Designing a minibinder against a GNAT family N-acetyltransferase

The target is a GNAT family N-acetyltransferase, or possibly one domain of it. Its site includes a helical surface running from Val58 to His67, strand residues such as Tyr83, Val85, Val87, Met98 and Ser99, and the nearby Asp46. Loops contribute Phe50, the stretch from Glu52 to Pro56, and the stretch from Tyr161 to Arg168.

Target sequence: MAAFPEERFPSAGRRADQAFFADRADRPLTLRGVTVADLPELLRVDREAFPEEPYPLVVLRQLVDIHGDRILVLDDGEGLLGYVVFVNTSDGYVSWIMSLAVTPHLQGRGLGRRLMAEALRRLRTDHVHQVRLTVEPTNAAAIMLYRSLGFSSEEGVEKDYFGPGEDRLIMTLGM

Starting binder: MSSSSSSSSSSDRIFRALLRRLFRMFRPLLDERRRNGLSAEDALAEFRREFGPYARGSEEGRRLFRRLLRTFNMLLVIYFS

A model of the two together, with the target as the first chain:
Amino acid sequence: MAAFPEERFPSAGRRADQAFFADRADRPLTLRGVTVADLPELLRVDREAFPEEPYPLVVLRQLVDIHGDRILVLDDGEGLLGYVVFVNTSDGYVSWIMSLAVTPHLQGRGLGRRLMAEALRRLRTDHVHQVRLTVEPTNAAAIMLYRSLGFSSEEGVEKDYFGPGEDRLIMTLGM
Amino acid sequence: MSSSSSSSSSSDRIFRALLRRLFRMFRPLLDERRRNGLSAEDALAEFRREFGPYARGSEEGRRLFRRLLRTFNMLLVIYFS
Repeated sequence: MAAFPEERFPSAGRRADQAFFADRADRPLTLRGVTVADLPELLRVDREAFPEEPYPLVVLRQLVDIHGDRILVLDDGEGLLGYVVFVNTSDGYVSWIMSLAVTPHLQGRGLGRRLMAEALRRLRTDHVHQVRLTVEPTNAAAIMLYRSLGFSSEEGVEKDYFGPGEDRLIMTLGM
Repeated sequence: MSSSSSSSSSSDRIFRALLRRLFRMFRPLLDERRRNGLSAEDALAEFRREFGPYARGSEEGRRLFRRLLRTFNMLLVIYFS
């Protein structure tokens, strides 16, 4: 089975040790809120998923301390496989998926989809009207995942959205 | 992913210096948020003004800009939401 969207998330590295990561493929997964005890694993997953732009530890700690129930993690009993951060705007109408990270080593299990689906489920109970995210236009795997969840883009690519060369596609899901 | 192993001390030192600049810039923005309700869009505009030149520079400069941007967006999540 082609690894639906997980292969197209930002890669942290190579799949150099397939035998080790294959041994983890059948473990039960827990999708839960983050705790402070998760910080080392959260940092590791973030570094694997975003090796050139990892969050500083102090920022991740502040995120967990202040908005811990806005962070979901996938836990396989031995460590974290991914996380998602979602926040509501102050007006209550819109929520943003701010970060989605999945370890690049475990493909074919739909990990990004599982994280997103649970985040969206919780946002529906929060009475939001819209969920939004930005994605690099070249990230086809993420875009395909988001479209499979019902996100769409109506306005095309926003050039230089965050600064020179930082184009973004804004994708929206109505709820 | 050109320098996954090699540039940790030099690149880390440069990023740490830029991160300190980011925090110094962010503190007044947070004060303005608390005092006058500064918008996230206006805060991002200040970030782009301060650090945008790195995005036009070398590949190393663009990589540093992306890391700072990702960090700044999370600071907005933490403190402006």

The binder has 81 residues and three helices. All structures here are predicted, and every binding outcome is computed from their interfaces rather than measured. Each variant is built on the running best and compared with it. Changes are always in the binder, and the residues they touch belong to the target.

Variant 1 combines Met1→Arg, Arg56→Met and Phe65→Thr. Met1 has no steady contact, while Arg56 in helix 2 rests on the target's Pro164 and Phe65 in helix 3 on Glu166. Predicted binding is much weaker, and the starting design stays. None of the new residues holds a contact, and binder Phe23, Leu44 and Ala55 lose contacts too, suggesting that the loosening spreads beyond the changed positions.

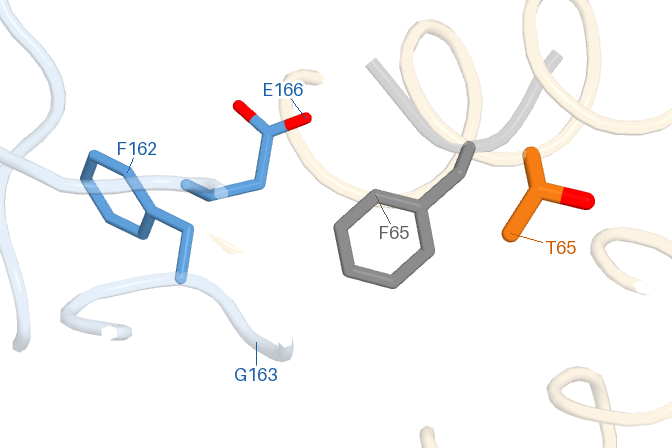
Phe65→Thr near target Phe162, Gly163 and Glu166, with the old side chain gray, the new one orange and the target's residues blue. These views use one predicted model apiece and draw its polar contacts as dashes; a bond that most other predictions lack is treated as absent in the text.

Variant 2 makes Arg48→Ile and Phe65→Tyr. Arg48, in helix 2, lies against the target's Phe162 and Gly163, and Phe65 against Glu166. It ranks better and becomes the running best. Ile48 keeps the same partners, while Tyr65 retains Glu166 and adds a hydrogen bond to the Phe162 backbone. The new hydroxyl may help anchor this loop, though the two changes cannot be separated.

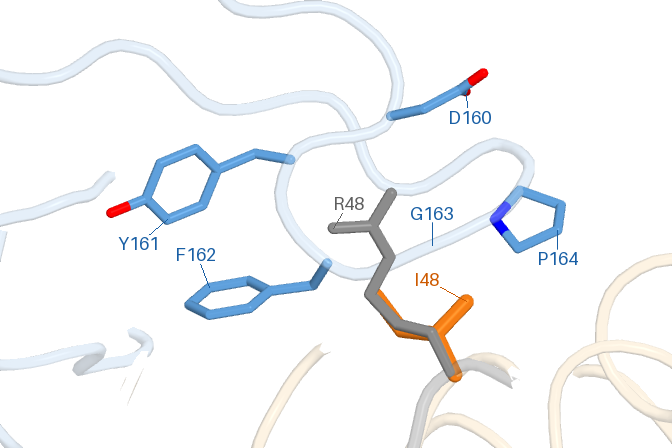
Arg48→Ile beside target Tyr161, Phe162 and Gly163.

Variant 3 carries Ile48→Met, Arg63→Thr and Tyr79→Val. Ile48 touches the target's Phe162 and Gly163. In helix 3, Arg63 touches Glu52, and Tyr79 hydrogen-bonds to Gln62 and leans on Ile66. The calculation strongly disfavors it. Met48 keeps its partners, but Thr63 only grazes Glu52, Val79 makes no lasting contact, and binder Ile78 stops packing against Ile66 and His67. The shorter side chains probably weaken the hold of helix 3.

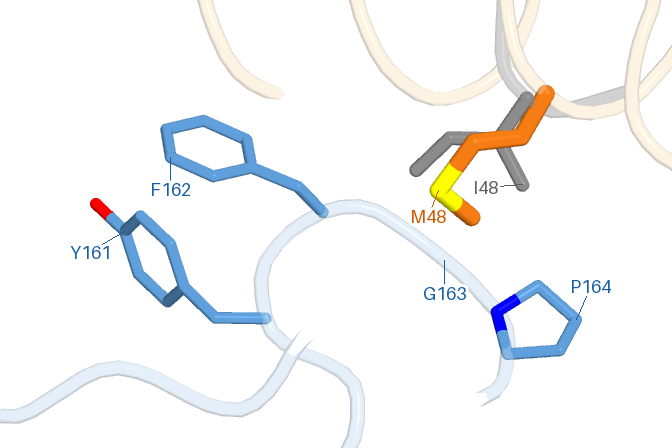
Ile48→Met beside target Phe162 and Gly163.

Variant 4 pairs Glu41→Leu in helix 2 with Asn73→Phe in helix 3. Glu41 brushes the target's Ala2 and Phe4, and Asn73 sits against Phe4 and Phe162. This variant scores below the running best. Leu41 has no steady partner, while Phe73 reaches Met1, Phe4, Met98 and Phe162. The broader packing does not explain the decline; the ring may be too bulky, or losing Glu41 may matter.

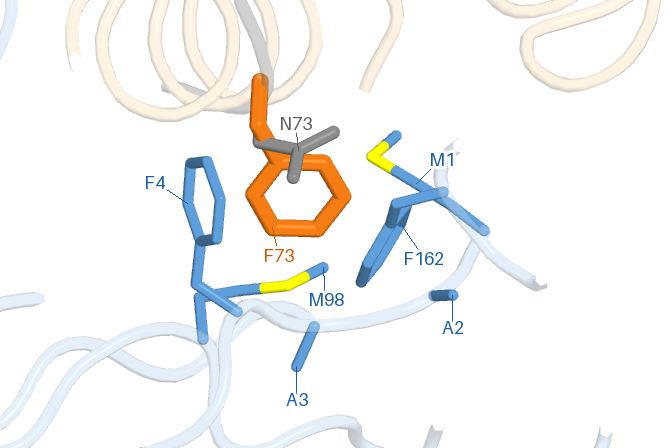
Asn73→Phe among target Met1, Phe4, Met98 and Phe162.

Variant 5 introduces Asp12→Glu, Asn73→Leu and Val77→Ala. Asp12, in helix 1, has no steady contact, Asn73 touches the target's Phe4 and Phe162, and Val77 touches Met98. Predicted binding is stronger, and all three changes are carried forward. Glu12 stays off the interface, Leu73 packs against Phe162, and Ala77 meets Val87 as well as Met98. Binder Ser81 gains a hydrogen bond to His67. Leucine plausibly suits the aromatic neighbor, and alanine may let the helix settle closer, but neither is tested alone.

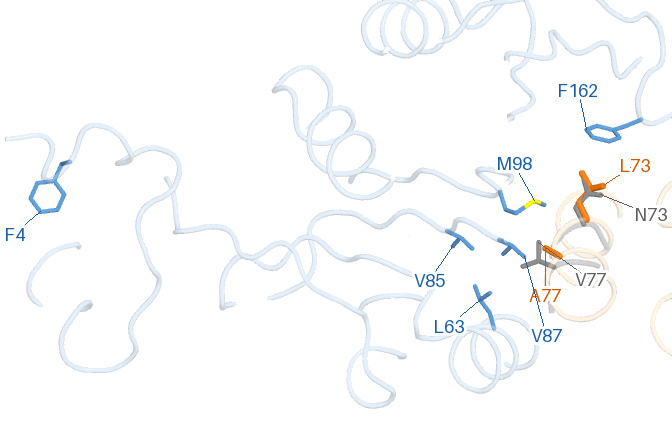
Val77→Ala and Asn73→Leu near target Val87, Met98 and Phe162.

Variant 6 tests Arg70→Gln and Ser81→Ala. From helix 3, Arg70 forms a salt bridge with the target's Asp46, packs against Phe50 and Tyr55, and hydrogen-bonds to Tyr83, Ser99 and the Glu53 backbone. Ser81, at the binder's end, bonds to His67. The pair underperforms in silico. Gln70 merely rests on Glu53, and Ala81 skims Val87, Asn88 and Ser90. Glutamine lacks arginine's charge and reach, and alanine lacks serine's hydroxyl, so either loss could contribute.

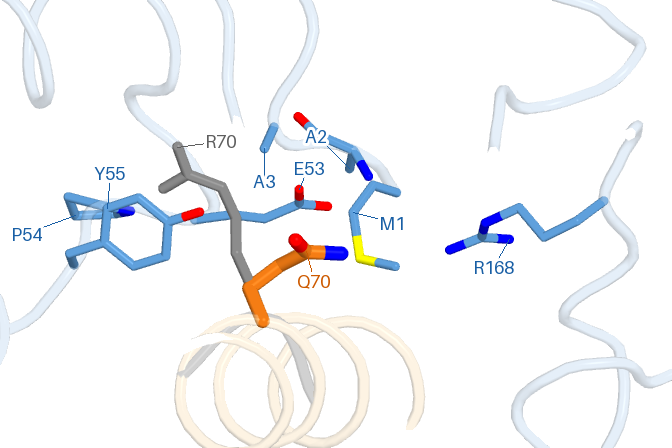
Arg70→Gln near target Glu53, Pro54 and Tyr55.

In variant 7, the changes are Phe23→Asn and Met74→Arg. Phe23, in helix 1, covers the target's Val58 and Val59, while Met74, in helix 3, nestles among Tyr55, Val59, Leu63 and Val85. It ranks far worse. Asn23 loses both valines. Arg74 hydrogen-bonds to Tyr55 and Ser99 but gives up Val85. Binder Ala77 gains a backbone bond to His67, yet Arg70 loses Ser99, and Leu19 and Thr71 leave Pro56. New polar bonds apparently cannot repay the lost nonpolar packing and a charge in a greasy pocket.

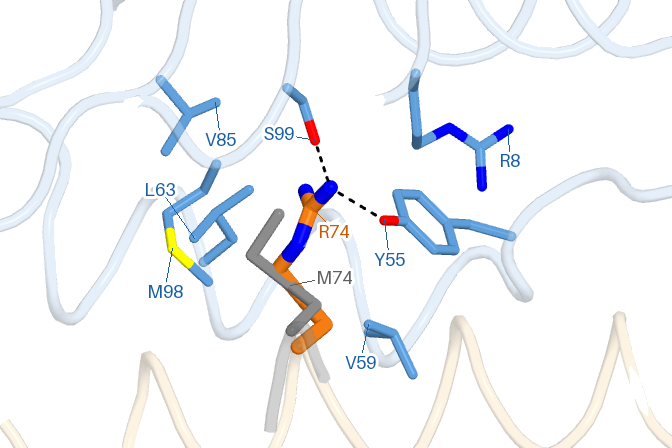
Met74→Arg among target Tyr55, Val59, Leu63 and Ser99.

Variant 8 brings together Ile48→Phe, Arg67→Lys and Tyr79→Lys. Ile48 lies on the target's Phe162 and Gly163, Arg67 in helix 3 on Glu53, and Tyr79 on Gln62 and Ile66. Predicted binding falls far below that of the running best. Phe48 keeps its partners, Lys67 shifts to Glu52, and Lys79 finds no steady contact. As in variant 3, losing the tyrosine's ring and hydrogen bond is a likely cost, although both variants also alter position 48.

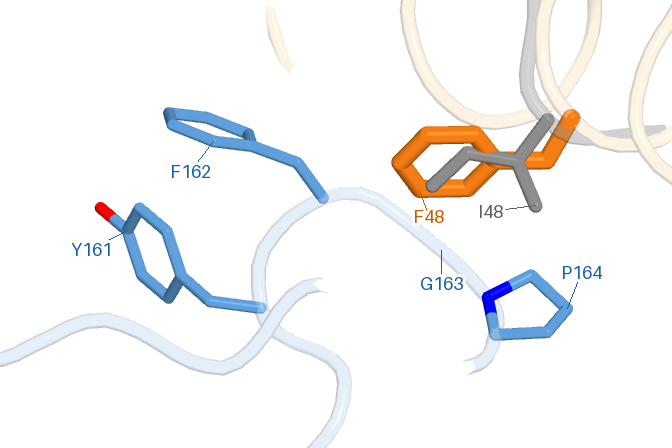
Ile48→Phe beside target Phe162 and Gly163.

Variant 9 consists of Phe23→Trp, Leu75→Gln and Ala77→Lys. Phe23 packs against the target's Val58 and Val59. In helix 3, Leu75 grazes Val59 and Gln62, and Ala77 meets Val87 and Met98. It underperforms in silico by a wide margin. Gln75 bonds to Gln62, and Lys77 keeps its neighbors while bonding through its backbone to His67, but Trp23 loses the valines. That uncovered patch may be responsible, as may a long, charged side chain against the nonpolar strands.

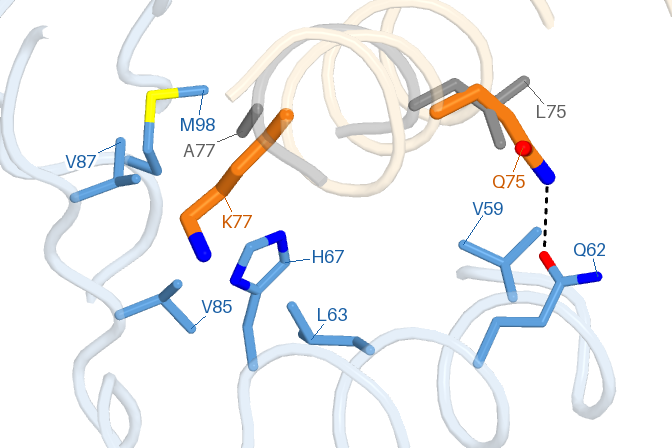
Ala77→Lys and Leu75→Gln near target Gln62, His67, Val87 and Met98.

Variant 10 applies Ile48→Arg and Tyr65→Phe, restoring the starting residues. Ile48 touches the target's Phe162 and Gly163, and Tyr65 bonds to the Phe162 backbone and touches Glu166. Predicted binding is essentially unchanged, so Ile48 and Tyr65 stay. The packing survives while the hydrogen bond disappears. The gain in variant 2 may therefore be modest, or matter less once the changes of variant 5 are present.

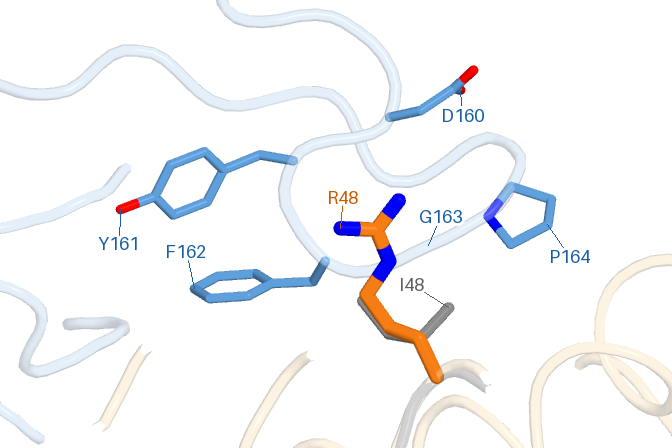
Ile48→Arg beside target Tyr161, Phe162 and Gly163.

Variant 11 joins Arg70→Leu with Leu73→Met. Arg70 holds its network around the target's Asp46, Tyr83 and Ser99, and Leu73 touches Phe162. The calculation disfavors it. Met73 still meets Phe162, whereas Leu70 touches only Glu53. The likelier cause is at position 70, where a hydrocarbon side chain can supply neither the salt bridge nor the hydrogen bonds.

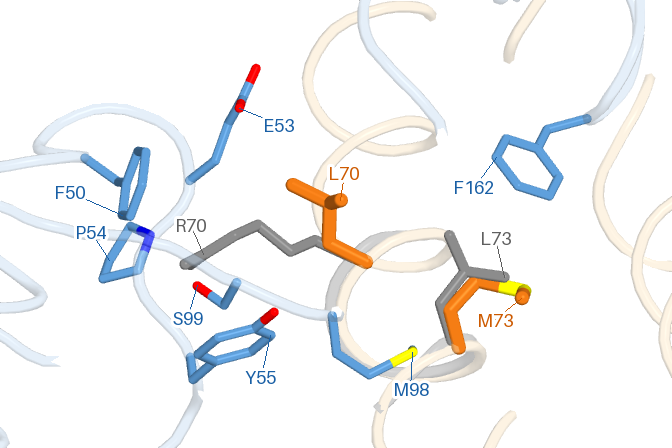
Arg70→Leu and Leu73→Met near target Glu53, Tyr55 and Phe162.

Variant 12 alters helix 3 with Arg66→Leu, Arg70→Met and Ile78→Val. Arg66 forms salt bridges with the target's Glu53, Glu136 and Glu166, despite the like charge of Arg168 nearby. Arg70 reaches Asp46, and Ile78 packs against Gln62, Leu63, Ile66 and His67. The result scores far below the running best. Leu66 and Met70 scarcely reach the target, Val78 loses Gln62, and binder Ala55 and Tyr65 lose packing. A new salt bridge from binder Arg62 to Glu136 seems unable to offset removing both arginines from this acidic region.

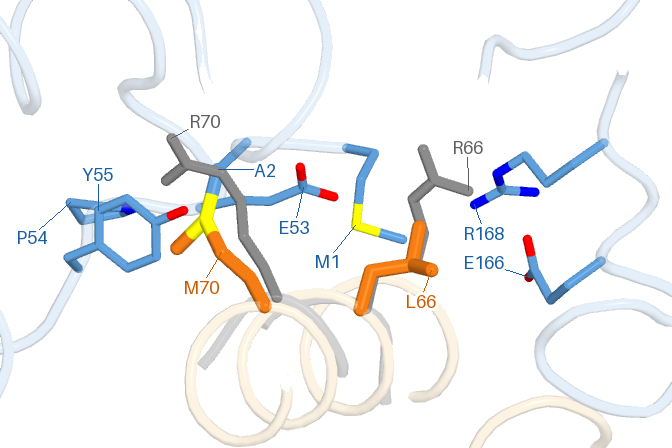
Arg70→Met and Arg66→Leu near target Glu53, Tyr55, Glu166 and Arg168.

Variant 13 makes Leu19→Gln, Tyr65→Val and Arg70→Ser. Leu19, in helix 1, rests on the target's Pro56, Tyr65 engages Phe162 and Glu166, and Arg70 pairs with Asp46. Predicted binding is much weaker. Gln19 and Ser70 make only glancing contacts, Val65 has no steady one, and binder Ile48 and Ala55 come off the Phe162 loop. Several supports go at once, so the cost is probably shared.

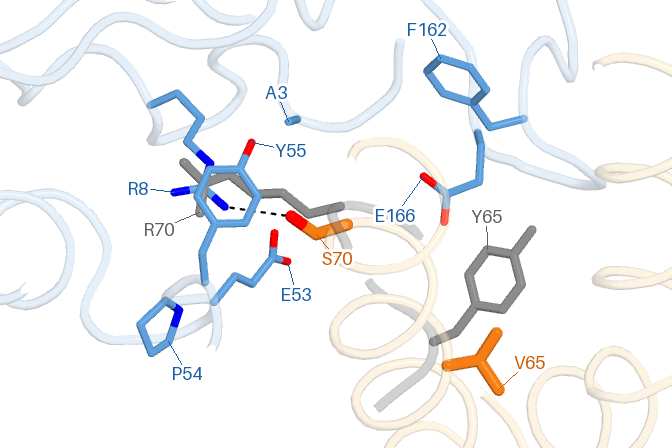
Arg70→Ser and Tyr65→Val near target Glu53, Tyr55, Phe162 and Glu166.

Variant 14 carries Ser5→Pro and Ala55→Gly. Ser5, in the binder's opening loop, has no steady contact, and Ala55 in helix 2 touches the target's Pro164. It ranks level with the running best, which is retained. Neither new residue holds a contact, while binder Arg63 picks up Glu52. The alanine's small contact appears dispensable, or is offset by that gain.

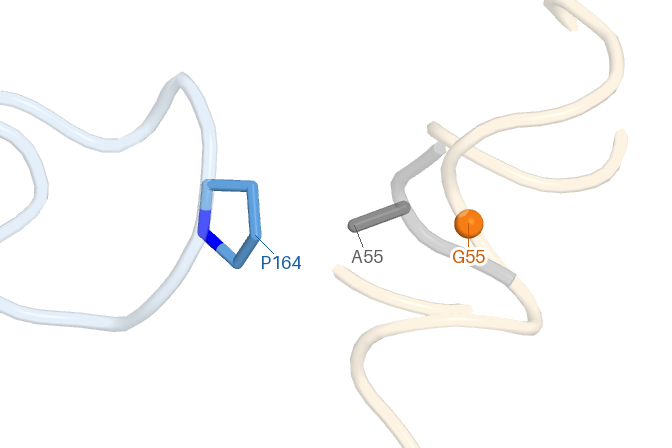
Ala55→Gly near target Pro164.

Variant 15 makes Leu44→Phe and Arg56→Asn in helix 2, where Leu44 touches the target's Phe162 and Arg56 touches Pro164. The calculation shows no clear preference, and the changes are not kept. Both new residues retain those partners, but binder Ile48 loses Phe162 and Gly163. This edge of the interface seems to tolerate different packing arrangements.

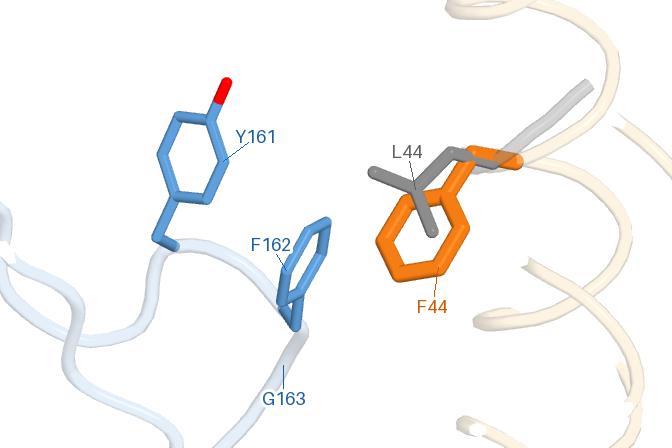
Leu44→Phe beside target Tyr161, Phe162 and Gly163.

The overall best is variant 5, carrying Asp12→Glu, Arg48→Ile, Phe65→Tyr, Asn73→Leu and Val77→Ala. It ranks far better than the starting design, and its interface is predicted with confidence.

Final binder: MSSSSSSSSSSERIFRALLRRLFRMFRPLLDERRRNGLSAEDALAEFIREFGPYARGSEEGRRLYRRLLRTFLMLLAIYFS

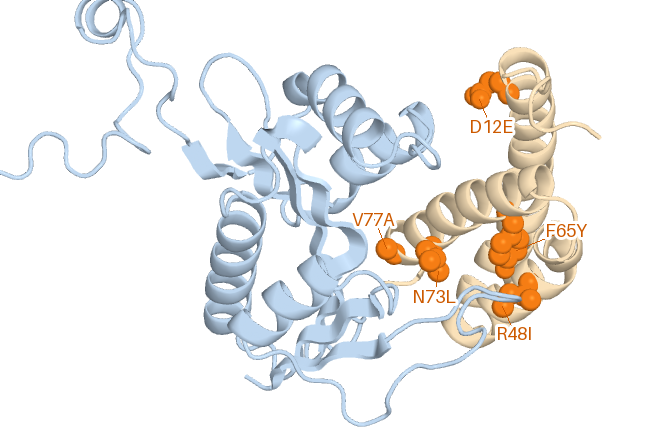
The final complex, with the target pale blue, the binder pale orange and side chains that differ from the start as orange spheres.

The predictions favor a binder whose third helix carries the interface, with arginines facing the target's acidic residues. Arg70 has the most consistent support, since every variant replacing it ranks worse and loses the network around Asp46, Tyr83 and Ser99. Arg66 suits the neighboring glutamates. Further along, the favored pattern is leucine at 73 against Phe162, methionine at 74 in the nonpolar pocket, a small residue at 77 over Val87 and Met98, and Ile78 and Tyr79 against the helix bearing Gln62 and Ile66. Helix 1 adds Leu19 on Pro56 and Phe23 on the valines. Position 65 does well with either phenylalanine or tyrosine, while 44, 48, 55 and 56 allow some variation.

The calculations argue against neutral residues at 70, positive charges at 74 or 77, small side chains at 65, and replacing Phe23 or Tyr79. Each of these lessons comes from changes made in groups, so the role of any single position remains an inference.